# Fitting a minibinder to pyrrolidone-carboxylate peptidase

The surface that this binder covers on pyrrolidone-carboxylate peptidase is made mostly of strands and loops, with hydrophobic and aromatic side chains lying among charged ones. The 63-residue minibinder meets it with two helices and an N-terminal loop. All structures here, and all judgments of whether binding rises, falls or holds, are computed rather than measured.

The target sequence: MSRILLTGFEPFGGEKVNPSELAVKQLEGKTIAGLEVVAGVLPVVTVKCIDEAVKLIEKYEPVAVLNVGQAGGRVELSIEKVAINVKDYRIPDNEGNQIRYAPVVEGGPDAYFATIPVEKIADSLVEKVIPASVSYTAGTYCCNEVFYGVSHYLRNNKPGVLNGFIHIPFILEQAAGAKPPRASMPLEVIVKGLEIAVEVVAEGLEK

The starting binder: GRDDYDLPPKTTPEGRELRARIKDAERRLDELNASGPPSPEQDRRERAILEELARLYKAYAKA

Co-folded model of the target and the binder:
Amino acid sequence: MSRILLTGFEPFGGEKVNPSELAVKQLEGKTIAGLEVVAGVLPVVTVKCIDEAVKLIEKYEPVAVLNVGQAGGRVELSIEKVAINVKDYRIPDNEGNQIRYAPVVEGGPDAYFATIPVEKIADSLVEKVIPASVSYTAGTYCCNEVFYGVSHYLRNNKPGVLNGFIHIPFILEQAAGAKPPRASMPLEVIVKGLEIAVEVVAEGLEK
Amino acid sequence: GRDDYDLPPKTTPEGRELRARIKDAERRLDELNASGPPSPEQDRRERAILEELARLYKAYAKA
């Protein structure tokens, strides 16, 4: 059975949870549209985040990778179109590194584009009344670094494997009582959205 | 905030110019994606704008 790898991230920035970790763990072990979901949780640490993602890809040999990360302040699922060759960390990572303006891959191209069906995923989510849109910036922190680094690895080593990134908002647990108020989405809606994304990816793999 | 993935404000003339060019490129992508079914020409146009956008974001981060 072909596998799809879902990645999420450990908590960071003073948060006690990361919704991306929680969401991918709920989907781990499921079969969705003929794809077995395998999952892993990445460290929020420069370089190590990419290294761990690559280890998971080598272990599971997936036909597609769907990376998931928290984007505080966003009000919907963001289906990322482009990863850029920049690290510029606004806060330290979980090991205290705060890289300022540097390439993710020295000498690499300016950008990699998602190879999952970004527009169709966004359209399918909206059709099922889940707030979502295409996003043209994944930022310059660990999420973008993983998106770029995994894309670079796959282009050079496994060019047929699809890759993409979905940013998700805070969940209700992170928002309830927050001052100032935080935009959020229930975890169960996020999980349903990721299931739909996997279904659309699976459909694109079928001819 | 520190977890905000939106572009942080840059108040210099260069920063304001780059933000304006980023917004224009994003608008052009939205218009292109709203057009009819994909074609090789549409794909080429999209790629060109995405590459432009990547360069603009890199310049903005550096500014």

Each variant is made from the best design so far, and every change is to the binder.

## The N-terminal loop and the helix faces

The first variant combines Arg2→Tyr, Tyr5→Leu and Tyr57→Thr. In the binder's loop, Arg2 has no steady partner, while Tyr5 hydrogen-bonds to the backbone of target Gln70 and rests against Ala71, Cys143 and His167. Tyr57, on helix 2, lies against target Thr137. Is it true that predicted binding stays about the same?

No, it is predicted to be far better, and all three changes carry forward. Tyr2 meets target Gly72 and Phe170, Leu5 touches target Ala71, Arg74 and His167, and Thr57 settles on target Ile84. Binder Pro8 and Lys10 also pick up target Asp88. Smaller side chains at 5 and 57 may let the binder seat better, but no single change can take the credit.

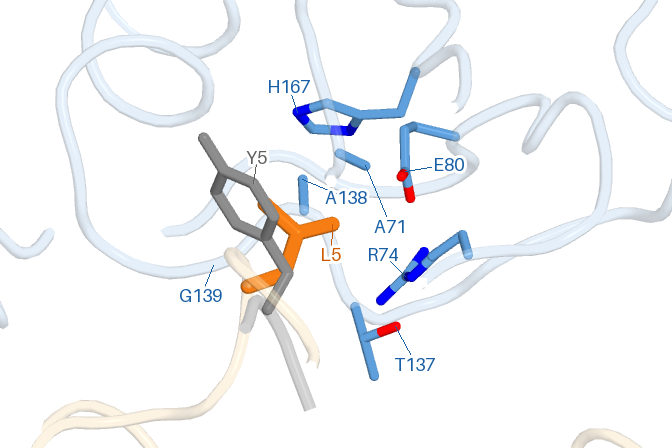
Tyr5→Leu near target Ala71, Arg74 and His167, with the old side chain gray, the new one orange and the target's residues blue. Here and below, any dashes link polar atoms that lie close in one sampled model; the description keeps to bonds found in a majority of the models.

Next come Pro8→Val, Lys10→Arg and Asn33→Asp. Pro8 lies against target Asp88 and Arg90, Lys10 forms a salt bridge with that aspartate, and Asn33 on helix 1 grazes target Glu119 and Tyr136. Would you expect these changes to raise or lower binding?

Lower it, the prediction says. Val8 keeps the proline's partners, Arg10 keeps the salt bridge, and Asp33 still brushes target Tyr136, so these contacts explain little. Losing proline's rigidity is one possible cost.

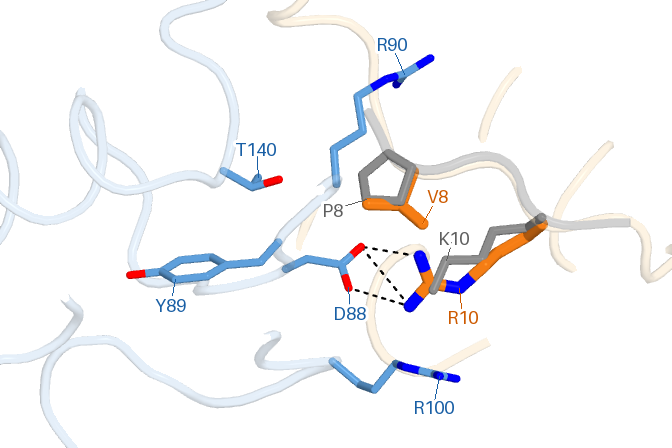
Pro8→Val and Lys10→Arg beside target Asp88, Arg90 and Arg100.

Glu26→Ile replaces a helix 1 residue that now rests on target Thr137. Would you agree that this variant should bind better?

It is indeed predicted to, and it becomes the best design so far. Ile26 touches both Tyr136 and Thr137 of the target. A compact hydrophobic side chain plausibly suits this ring and its neighbor better than a carboxylate, which is costly to remove from water.

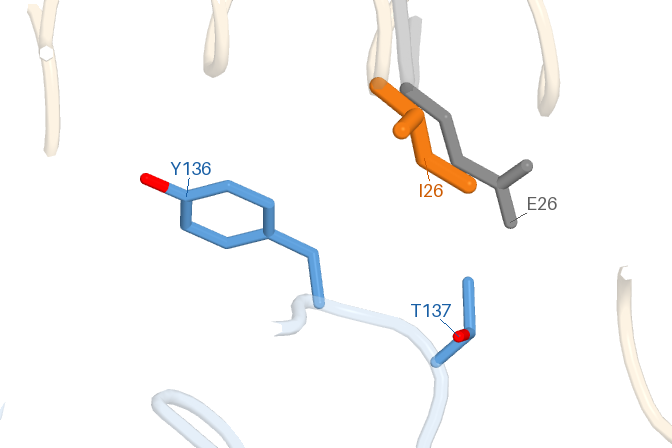
Glu26→Ile with target Tyr136 and Thr137.

## Helix 2, opposite target Ile84 and Asp110

Now consider Tyr2→Asp with Lys58→Tyr. Tyr2 at this stage only skims target Arg90, whereas Lys58 lies along target Val86 and Tyr101 and pairs with Asp110. True or false: the variant should bind about as well as the best design so far?

False; modelled binding is far worse. Asp2 finds no steady partner. Tyr58 keeps both packing contacts and hydrogen-bonds to target Tyr101, but cannot form the salt bridge. That loss may matter, even though binder Arg55 takes up target Asp110, and the new acid at position 2 could share the blame.

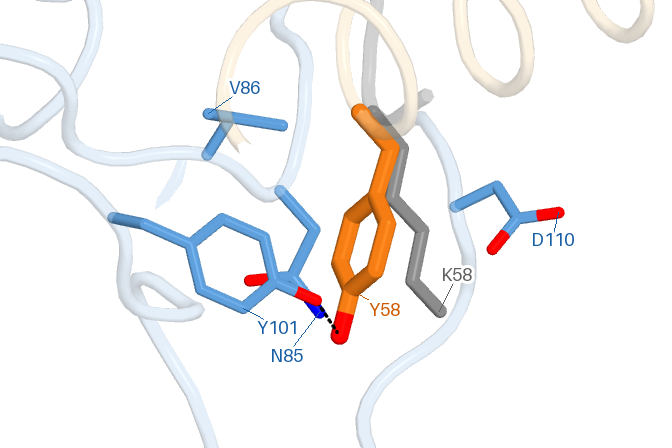
Lys58→Tyr among target Val86, Tyr101 and Asp110.

Arg55→Asn alters a helix 2 residue that only just reaches target Asp110. Is binding likely to rise or fall?

It is predicted to fall. Asn55 makes similarly faint contact, but elsewhere binder Asp6, Ile26 and Arg47 lose target Arg74, Tyr136 and Phe113, respectively. Arginine's charge may help near the target's aspartate even without close contact.

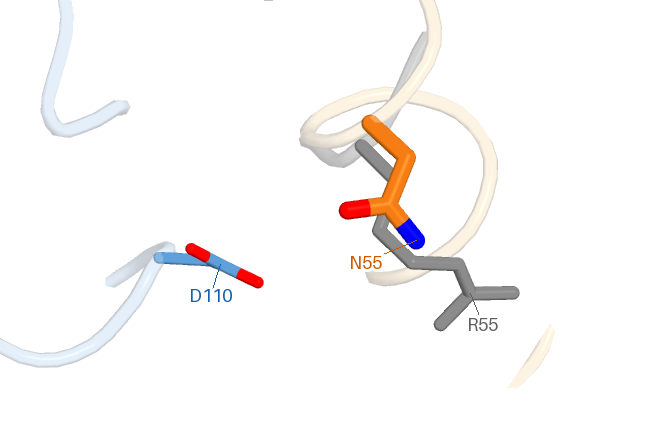
Arg55→Asn near target Asp110.

Lys10→Gln and Thr57→Gln together replace the loop's salt bridge partner for target Asp88 and the side chain resting on target Ile84. Suppose someone expects a better binder: do you agree?

The computation disagrees, rating it far worse. It finds no reliable placement for the binder, so new contacts cannot be read. Removing a charge or putting a long polar group against isoleucine could each be responsible.

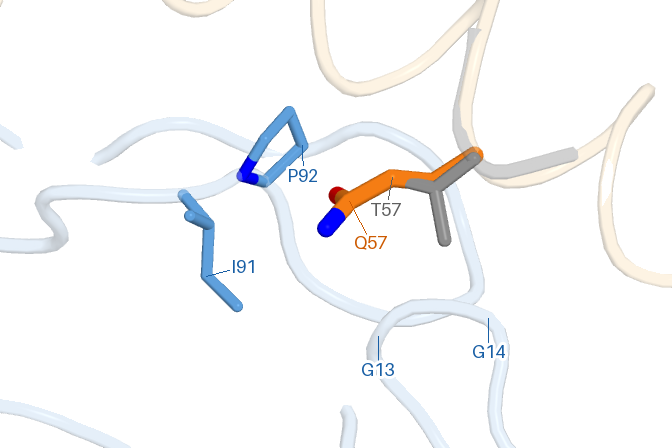
Thr57→Gln, with the old binder laid onto the new pose, near target Gly13, Gly14, Ile91 and Pro92.

Thr57→Ala, made alone, trims the side chain that sits on target Ile84. Is it fair to expect about equal binding?

No, predicted binding is worse. Ala57 scarcely reaches target Ile84 and Val86, and binder Ala54 loses its contact with that isoleucine. Alanine is probably too small to fill the space.

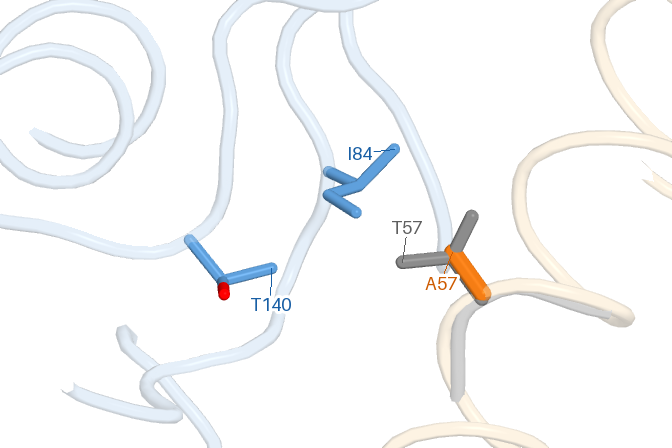
Thr57→Ala with target Ile84 and Thr140.

## The helices, from target Tyr136 to Tyr101

Take Asp30→Leu, Arg55→Tyr and Lys62→Ile together. Asp30 on helix 1 brushes target Tyr136, Arg55 brushes target Asp110, and Lys62, near the end of helix 2, leans on target Tyr101. Should this raise or lower binding?

Most likely lower it, by the prediction. The binder adopts a different pose, with Leu30 against target Val86, Ala102 and Pro103, and neither Tyr55 nor Ile62 in steady contact. The new hydrophobic surface may encourage a competing arrangement.

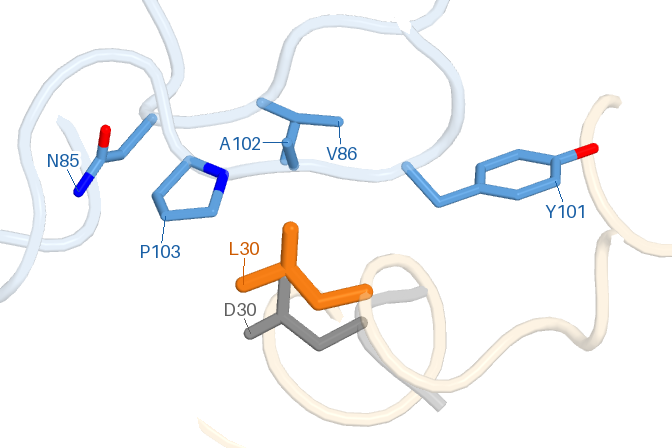
Asp30→Leu, with the old binder overlaid on the new pose, beside target Val86, Ala102 and Pro103.

Ile26→Leu swaps the residue on target Tyr136 and Thr137 for its isomer. Would you back the claim that it improves predicted binding?

The claim fails, as the variant is predicted to bind worse. Leu26 touches the same pair, while binder Leu50 loses target Lys81 and binder Lys58 loses its salt bridge. Isoleucine branches closer to the backbone, and that shape may position the helices better.

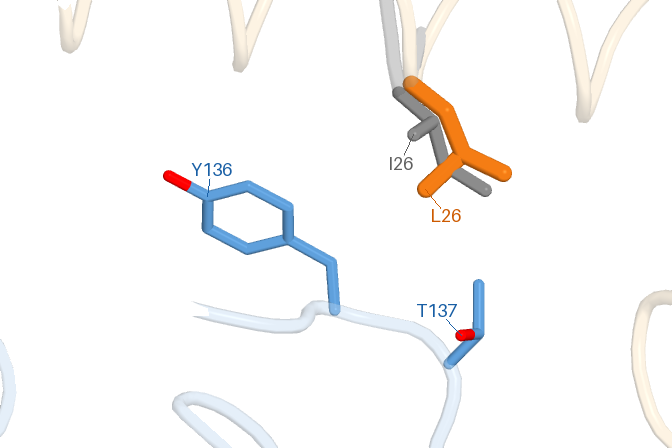
Ile26→Leu against target Tyr136 and Thr137.

## The loop, along target Arg74, Asp88 and Arg90

Pro8→Lys and Pro9→Arg replace adjacent loop residues. Pro8 rests on target Asp88 and Arg90, and Pro9 grazes the same arginine. True or false: computed binding is about unchanged?

False; it comes out far worse, with no dependable bound structure. Two prolines restrict a loop's shape, so replacing them may loosen it, and the added positive charges may be repelled by target Arg90.

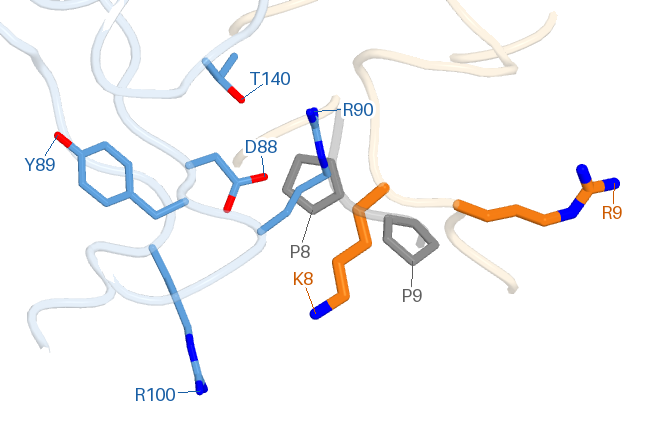
Pro8→Lys and Pro9→Arg near target Asp88, Tyr89 and Arg90.

Another variant joins Tyr2→Arg, Lys10→Arg and Asn33→His. Tyr2 skims target Arg90, Lys10 pairs with target Asp88 close to the like-charged Arg100, and Asn33 lightly meets target Glu119, Val134 and Tyr136. Would you expect binding to go up or down?

Neither; it is predicted to stay about level, and the changes are not kept. Arg2 has no steady partner, Arg10 preserves the salt bridge while touching target Arg100, and His33 meets target Glu119. Binder Ile26 and Leu50 lose target Tyr136 and Lys81, respectively, so gains and losses may cancel.

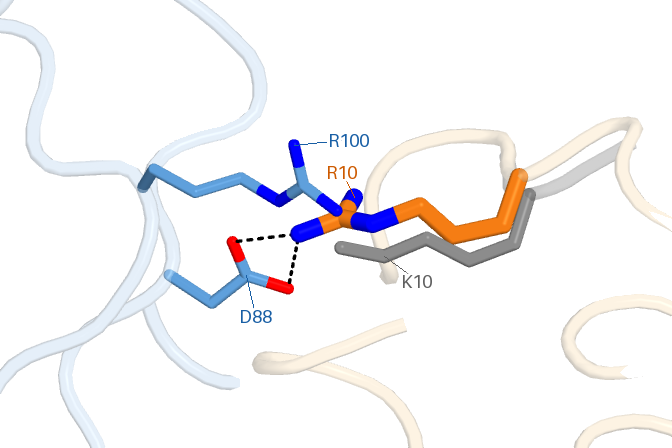
Lys10→Arg with target Asp88 and Arg100.

Asp6→Gly removes a loop side chain that forms a salt bridge with target Arg74. Do you agree that the variant should bind better?

On the contrary, it is predicted to bind far worse. Gly6 merely brushes target Gly139 and Thr140, and binder Leu7 slips off that glycine. The charge pair probably anchors the loop, although added backbone flexibility could also contribute.

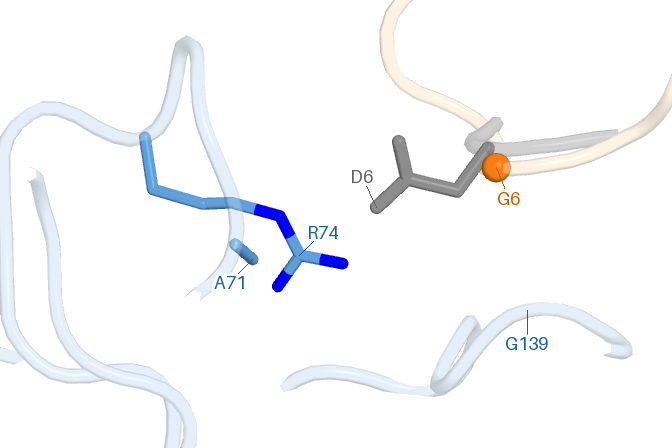
Asp6→Gly near target Ala71, Arg74 and Gly139.

Leu5→Tyr, Ile26→Glu and Thr57→Tyr restore three starting residues. Leu5 by now only grazes target Thr137 and Gly139, Ile26 covers target Tyr136 and Thr137, and Thr57 sits on target Ile84. Is it true that the two designs should bind about equally?

It is not; the variant's predicted binding is far worse. The pose shifts, placing Tyr5 against target Phe12, Gln70 and Tyr141, Glu26 against target Tyr136, and Tyr57 against target Thr137. Binder Leu7 and Pro8 lose contacts, which suggests that the bulky rings may displace the loop, though the glutamate probably costs something too.

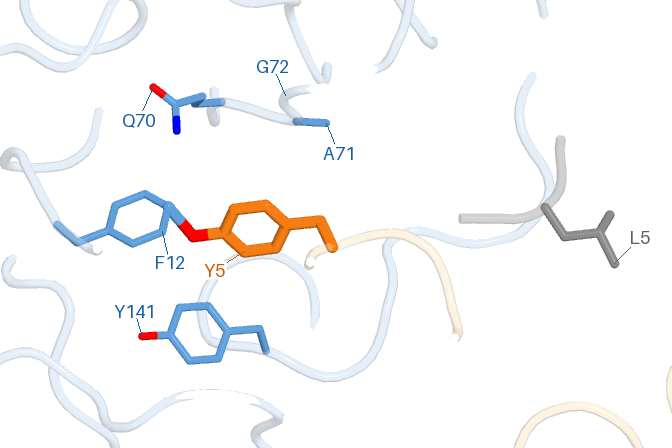
Leu5→Tyr, with the old binder laid onto the new pose, among target Phe12, Gln70 and Tyr141.

## Helix 2 and the start of the binder chain

Asp4→Val is paired with Lys58→Tyr. Asp4 in the loop hardly reaches target Thr137, while Lys58 spans target Val86, Tyr101 and Asp110. Which way should binding move?

Sharply down, according to the prediction, and the pose is too uncertain to interpret. Both variants containing Tyr58 fare badly, which casts suspicion on it, but neither tests it alone.

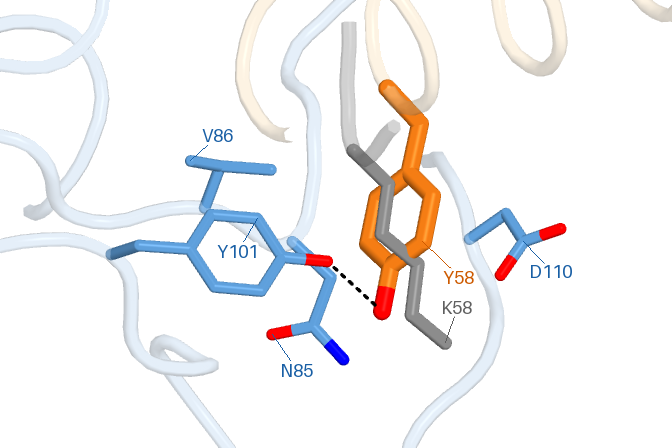
Lys58→Tyr with target Asn85, Val86, Tyr101 and Asp110.

Thr57→Leu puts a larger, wholly nonpolar side chain where threonine meets target Ile84. Would you agree that it should improve binding?

Predicted binding is about equal, so threonine stays. Leu57 touches the same isoleucine, while loop contacts rearrange. The threonine hydroxyl therefore seems dispensable, and moderate bulk may be what counts.

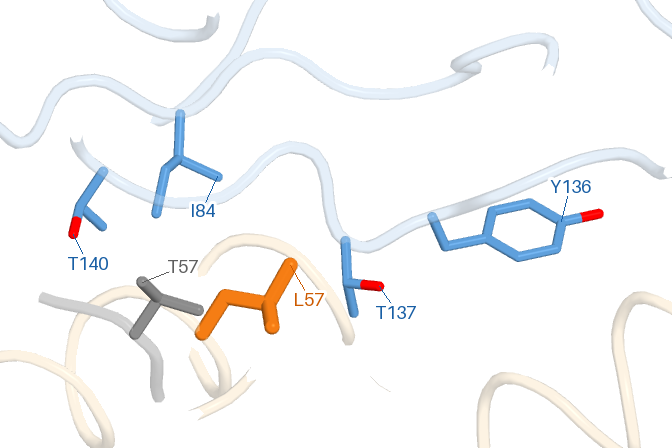
Thr57→Leu near target Ile84, Tyr136 and Thr137.

Leu50→Ile reshapes a helix 2 residue nestled among target Lys81, Val82, Phe113 and Tyr136. True or false: expected binding is about the same?

True, the predictions are about equal, and leucine is retained. Ile50 loses target Lys81 but keeps the other partners. This hydrophobic patch apparently accepts either branching pattern.

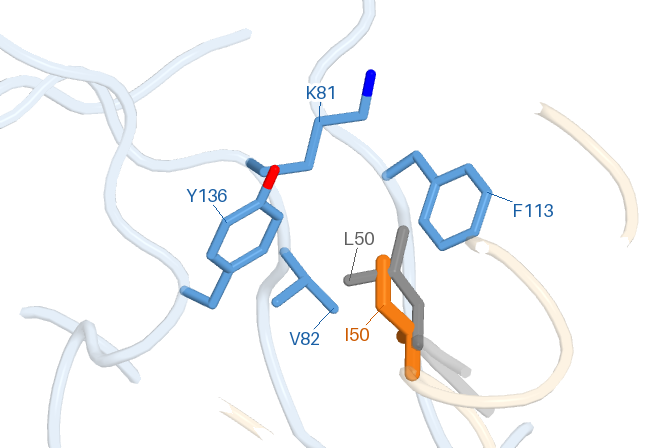
Leu50→Ile among target Lys81, Val82, Phe113 and Tyr136.

Tyr2→Arg now comes with Gly15→Ala. Tyr2 only skims target Arg90, and Gly15 on helix 1 has no steady contact with the target. Would you expect higher or lower binding?

Higher, the prediction says, and both changes are kept. Arg2 just brushes target Gly73 and Arg74, and Ala15 still has no steady partner, so contacts do not explain the gain. Alanine may stabilize the helix, but its effect is not isolated.

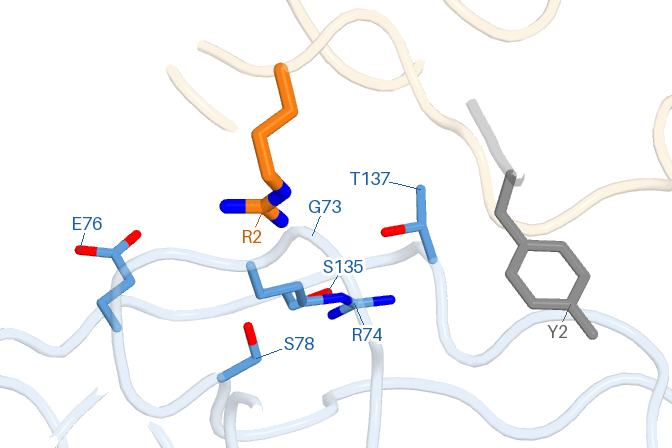
Tyr2→Arg, with the old binder overlaid on the new pose, near target Gly73, Arg74 and Glu76.

## The interface as a whole

That last variant is the best overall and is predicted to bind far better than the start, with a confidently modelled interface. It carries Tyr5→Leu, Gly15→Ala, Glu26→Ile and Tyr57→Thr, while position 2 is back to arginine.

Its sequence: GRDDLDLPPKTTPEARELRARIKDAIRRLDELNASGPPSPEQDRRERAILEELARLTKAYAKA

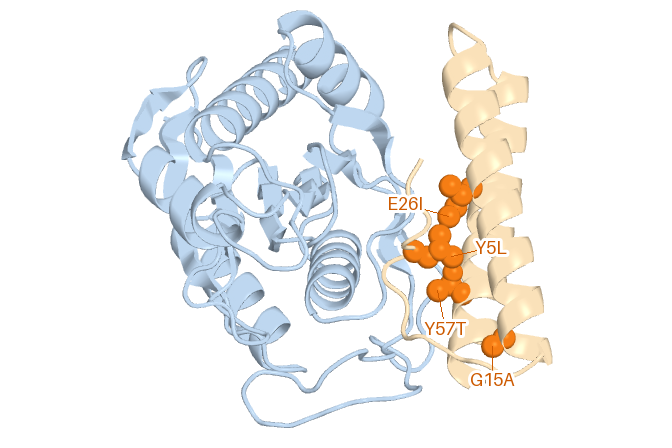
The whole final complex, with the target pale blue, the binder pale orange and side chains that differ from the start shown as orange spheres.

On the helices, the predictions favor medium-sized, largely nonpolar side chains. Isoleucine at 26 suits target Tyr136 and Thr137 better than glutamate or leucine does. Leucine or isoleucine at 50 covers target Val82, Phe113 and Tyr136, and threonine or leucine at 57 fits target Ile84.

Around these, the favored design pairs charges: binder Asp6 with target Arg74, Lys10 with target Asp88, Glu46 with target Lys81, and Lys58 with target Asp110. Only Asp6 among these is tested alone. It also keeps Arg55 on helix 2 and the prolines at 8 and 9 against target Arg90.

The predictions argue directly against glycine at 6, asparagine at 55 and alanine at 57. Less directly, since the evidence comes from combined changes, they argue against replacing the loop prolines, placing tyrosine at 5, 57 or 58, and trading the charged residues at 30, 55 and 62 for hydrophobic ones.